Q: The target is the iron-dependent repressor from Halobacteria: MTGASHYLLVLYLAEQRGSPPISPGHVADAVDRSPAATTEMLQRLEADGYLTYEPYDGATLTAEGRATAEELSETYDTLSRFFQDVFGLEEYESEAMELAGTVSPTVVDRLASTLLADTDDPSEDTEQSLSSAQSDSR

The starting binder is this nanobody: QVQLQESGGGLVQPGGSLRLSCAASGFIFSMNSFRWYRQAPGEEREFVAFISSSGSSPNYADSVKGRFTISRDNGKNTLYLQMNSLKPEDTAVYFCVAADKNLDRSWGQGTQVTVSS

A: The structures and the direction of every change in binding are computed predictions, unconfirmed by measurement.

Q: With each chain numbered sequentially, what does R35N in the binder's CDR1 do?

A: It underperforms the starting design in silico. R35 lies against target E64, forms a salt bridge with it and hydrogen-bonds to target T68. The mutant cannot be placed reliably, so its contacts are unknown, but a short, neutral asparagine would lack arginine's reach and charge. The start remains the running best.

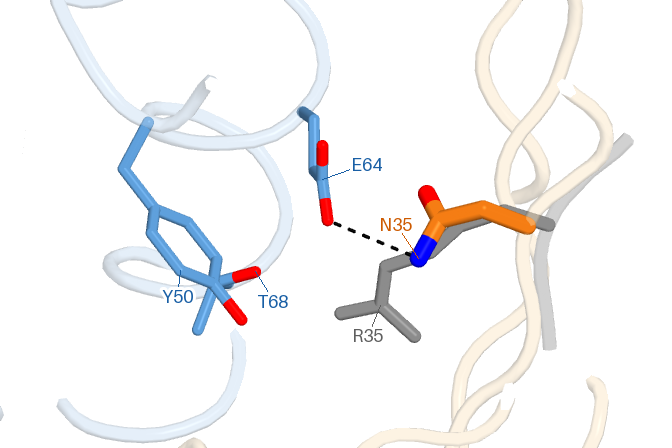
R35N is shown with target Y50, E64 and T68, the old side chain in gray, the new in orange and the target residues in blue. Dashes in these pictures mark polar contacts in a single prediction; the description keeps to bonds found in a majority of the models.

Q: What about K101I, in CDR3?

A: Computed binding is essentially unchanged, so lysine stays. Isoleucine keeps the backbone hydrogen bond to target S5 and rests against target T102, V103 and S104. However, the hydrogen bond to the T102 backbone disappears, as does binder S53's contact with target P105. The gains and losses may cancel.

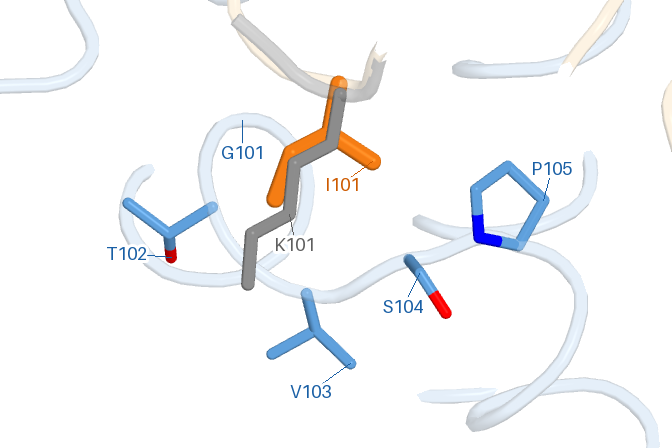
K101I is shown beside the target stretch from G101 to P105.

Q: And R105K, in the same loop?

A: Computed binding goes up sharply, and this mutant becomes the running best. Like arginine, lysine forms a salt bridge with target E64, hydrogen-bonds to the backbone of target D48 and leans on target Y50. Arginine's hydrogen bond to Y50 is lost, but the backbone of binder L103 gains one. The slimmer side chain may let the loop settle better, even though binder D104 now sits near the like-charged target D48.

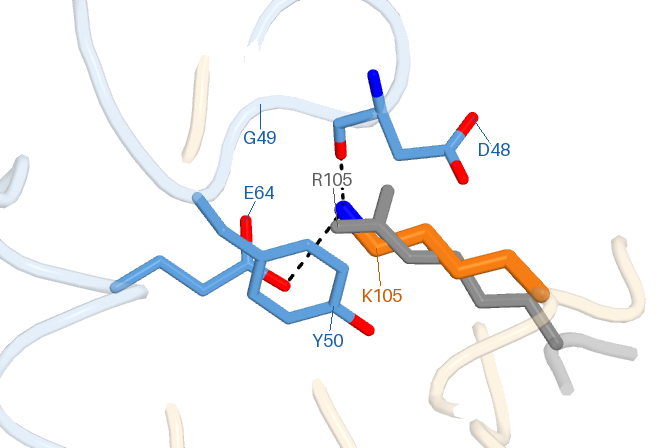
R105K is shown with target D48, G49, Y50 and E64.

Q: How does M31F in CDR1 compare?

A: It is superior by the score and is carried forward. Methionine touches only target S104, whereas phenylalanine also reaches T106 and V107. Covering more of this patch probably accounts for the gain.

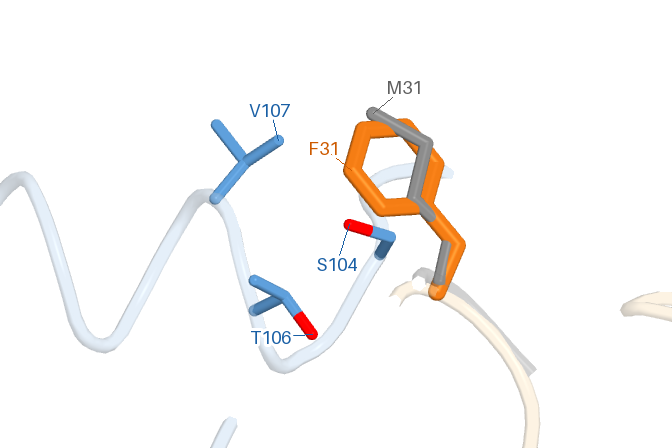
M31F is shown next to target S104, T106 and V107.

Q: What happens with L103E in CDR3?

A: It is predicted to impair binding severely, and leucine stays. L103 sits against target A4, L8 and Y50. Glutamate keeps those contacts and the backbone hydrogen bond, and even adds a hydrogen bond to Y50. The likely cost is stripping water from a charge in a largely hydrophobic patch, which the added bond cannot repay.

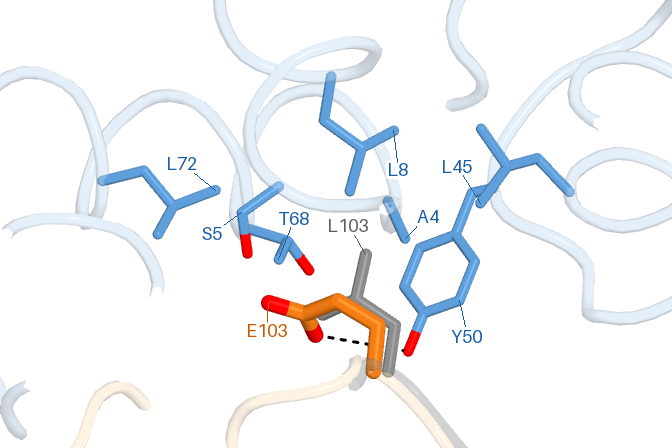
L103E is shown among target residues including A4, L8, L45 and Y50.

Q: How does F31Y/S53A/K105S, with a change in each CDR, fare?

A: It is far inferior by the score and is dropped. No dependable model of the complex emerges, leaving only the old contacts as a guide. Alanine cannot make S53's side-chain hydrogen bond to target E71, serine cannot replace K105's salt bridge to target E64, and tyrosine adds a hydroxyl where F31 meets target S104, T106 and V107. The loss cannot be assigned to any one change.

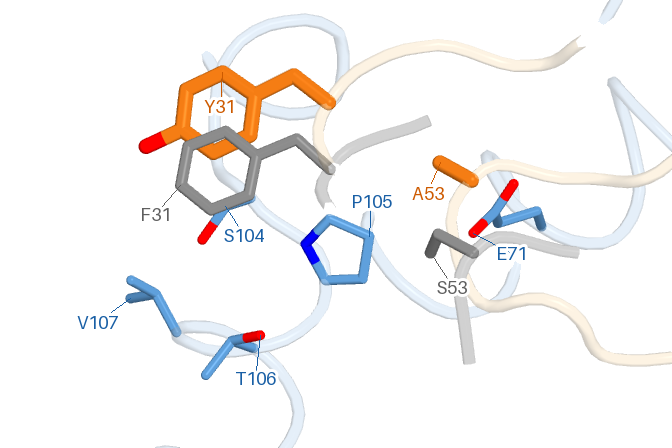
F31Y and S53A are shown with target E71 and S104 through V107.

Q: What does S56R do in CDR2?

A: It performs about the same in silico, so the running best stands. S56 has no lasting contact with the target, while arginine forms a salt bridge with target D109. Water may compete for these charges, leaving little net benefit.

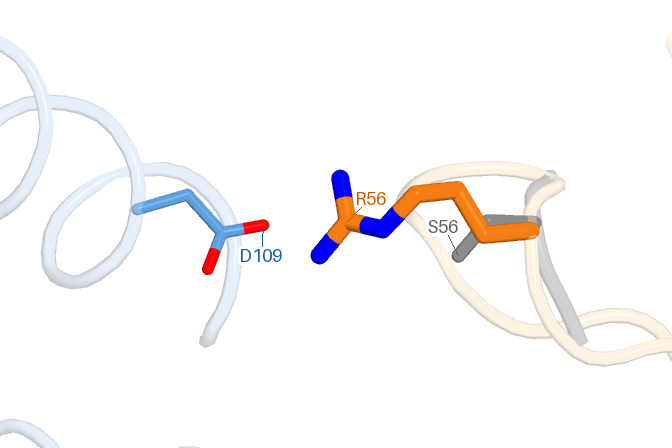
S56R is shown with target D109.

Q: And F50N, also in CDR2?

A: Computed binding goes down steeply, so phenylalanine is retained. Its ring covers A67 and T68 on a target helix, whereas asparagine only grazes A67. Binder R35 also loses its hydrogen bond to target T68, and binder F31 its contact with target T106, suggesting that the ring helps seat the wider interface.

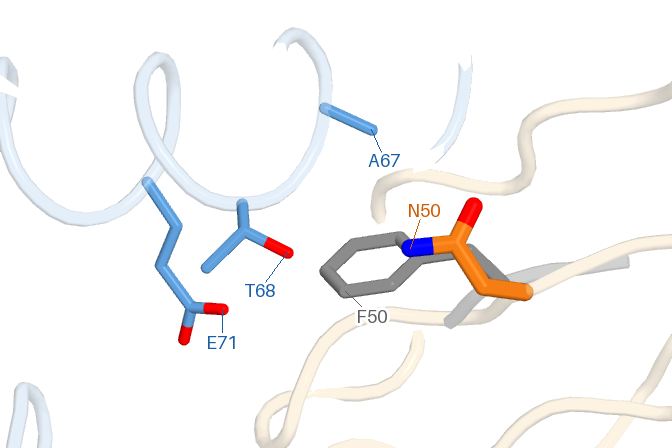
F50N is shown facing target A67, T68 and E71.

Q: What about F50W at that position?

A: It ties with the running best by the score and is not adopted. Tryptophan preserves the contacts with target A67 and T68 and extends to E71. A ring seems to suit this surface, with no evident reward for extra size.

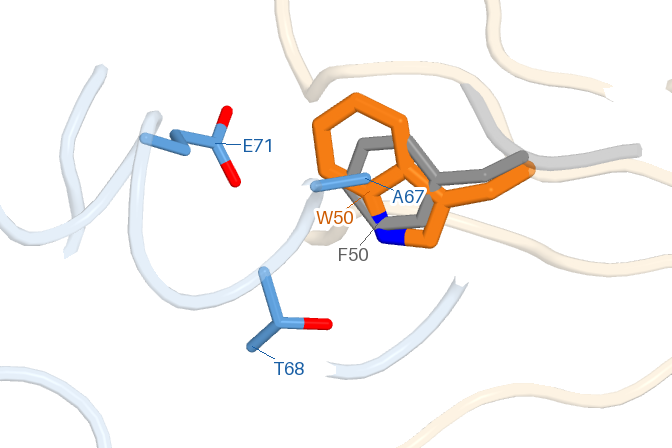
F50W is shown alongside target A67, T68 and E71.

Q: What comes of F31D/F34M/S56R, across CDR1 and CDR2?

A: This mutant outperforms the running best in silico, and all three changes are kept. D31 trades the ring's contacts with target S104, T106 and V107 for hydrogen bonds to S104 and T106, while nestling against S104 and P105. Aspartate generally suits such a site at the start of a helix, although binder S30 loses its backbone hydrogen bond to target T106.

R56 again pairs with target D109, and binder position 34 makes no persistent target contact before or after. Since S56R alone was neutral, D31 is a plausible contributor, but its effect cannot be separated from that of M34 or the combination.

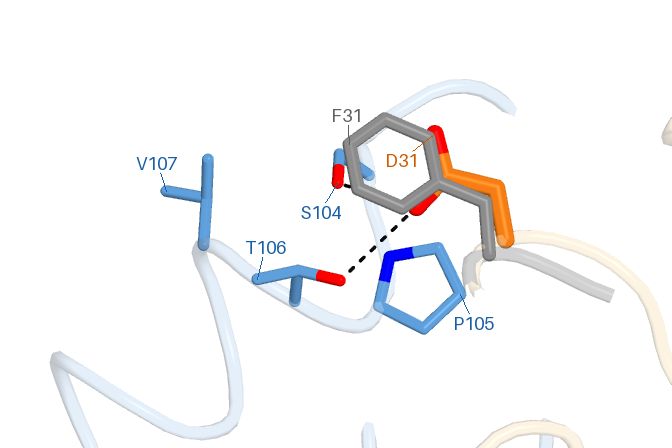
F31D is shown with target S104, P105, T106 and V107.

Q: Back in CDR3, what does D104Y do?

A: Predicted binding holds roughly steady, and aspartate stays. D104 forms a salt bridge with target R44 but lies near the negative target D48. Tyrosine simply rests against R44, so removing both an attraction and a repulsion may be an even trade.

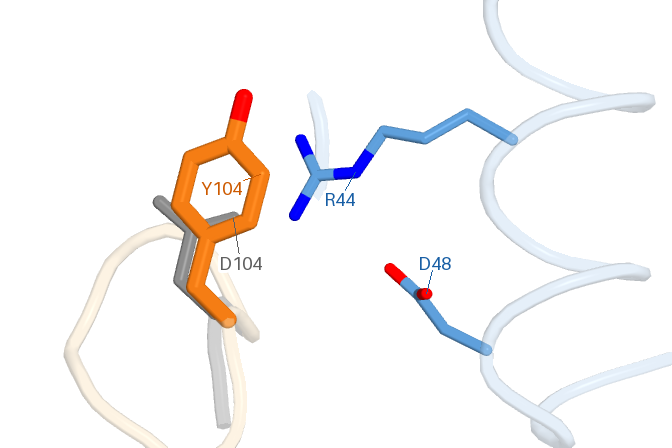
D104Y is shown with target R44 and D48.

Q: How about S53D in CDR2?

A: It is predicted to impair binding and is discarded. The backbone hydrogen bond to target E71 and the contact with target P105 survive, but serine's side-chain hydrogen bond to E71 does not. Aspartate also brings a negative charge close to target E71 and D109, which probably repel it. Binder D31 loses its snug fit against target S104 as well.

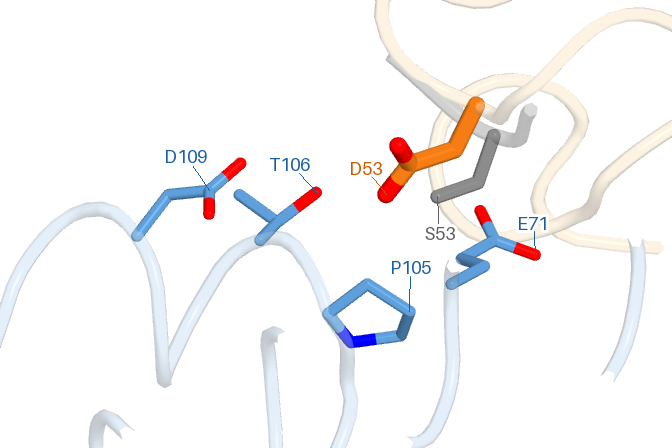
S53D is shown among target E71, P105, T106 and D109.

Q: What is the result for S52H/S53N/K105N, in CDR2 and CDR3?

A: It underperforms by a wide margin in silico, and none of its changes is kept. Its placement is too uncertain to read new contacts. In the running best, S52 and S53 both sit against target E71, where larger residues might crowd, and K105 offers target E64 a charge that asparagine lacks. Any of these could matter.

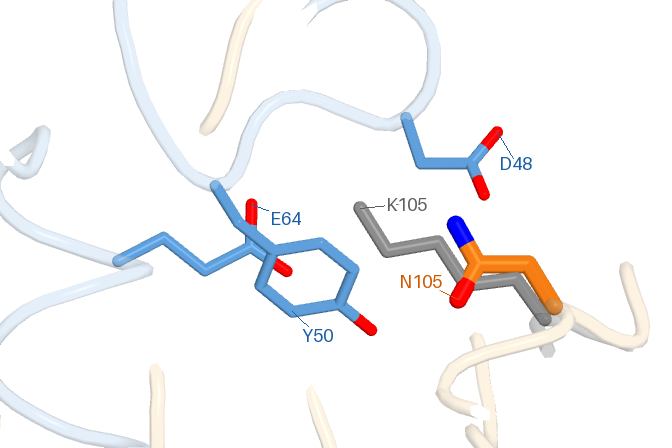
K105N is shown with target D48, Y50 and E64, with the mutant laid onto the earlier design's pose.

Q: What does F50H do in CDR2?

A: By the score it is about level, so F50 remains. Histidine keeps the contact with target A67 but not T68, while binder framework residue F47 gains one with target A63. Taken with the asparagine and tryptophan mutants, this suggests that a flat ring matters more here than strong hydrophobicity.

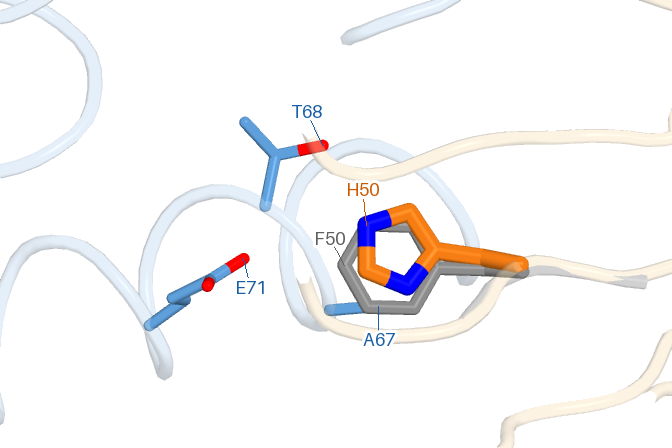
F50H is shown near target A67, T68 and E71.

Q: And N102D, in CDR3?

A: Computed binding hardly moves, and asparagine stays. N102 only brushes target A4, whereas aspartate makes a backbone hydrogen bond to target R44. The contacts do not explain why this brings no gain.

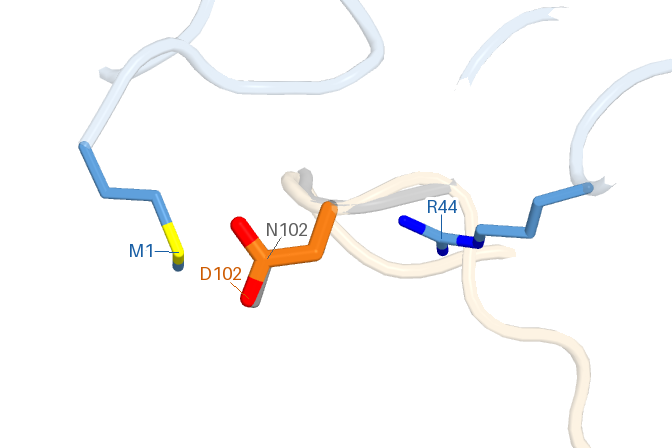
N102D is shown with target M1 and R44.

Q: Which design comes out best overall?

A: The one carrying M31D/F34M/S56R/R105K relative to the start. It is predicted to bind far better than the starting nanobody, and its interface is modelled with confidence.

Its sequence is: QVQLQESGGGLVQPGGSLRLSCAASGFIFSDNSMRWYRQAPGEEREFVAFISSSGRSPNYADSVKGRFTISRDNGKNTLYLQMNSLKPEDTAVYFCVAADKNLDKSWGQGTQVTVSS

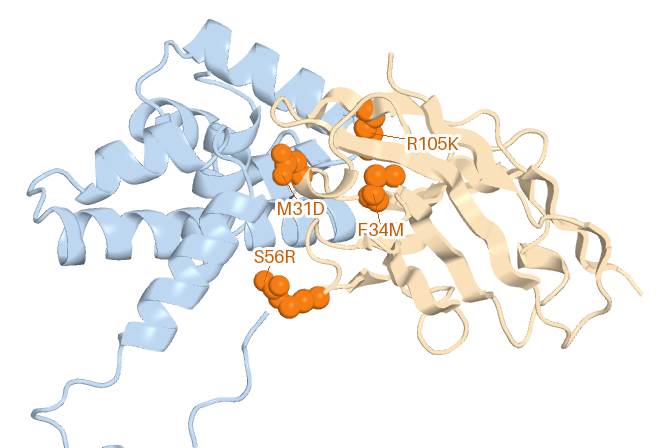
The whole final complex is shown with the target in pale blue, the binder in pale orange and the side chains that differ from the start as orange spheres.

Q: What does this target want from a binder?

A: The predictions favor positive charges around target E64: arginine at binder position 35 and, at 105, lysine over arginine. They favor hydrophobic leucine at 103 against target A4, L8 and Y50, and an aromatic ring at 50 over target A67. Small, neutral serine suits position 53 beside target E71. At 31, phenylalanine's broader contact is preferred to methionine's, and a hydrogen-bonding aspartate, together with M34 and R56, does better still.

They disfavor acidic residues at binder positions 53 and 103, asparagine at 35 or 50, and the combinations that replace both S53 and K105. New contacts from single changes at 56, 101 or 102 leave predicted binding about the same, so a contact alone is weak evidence of improvement.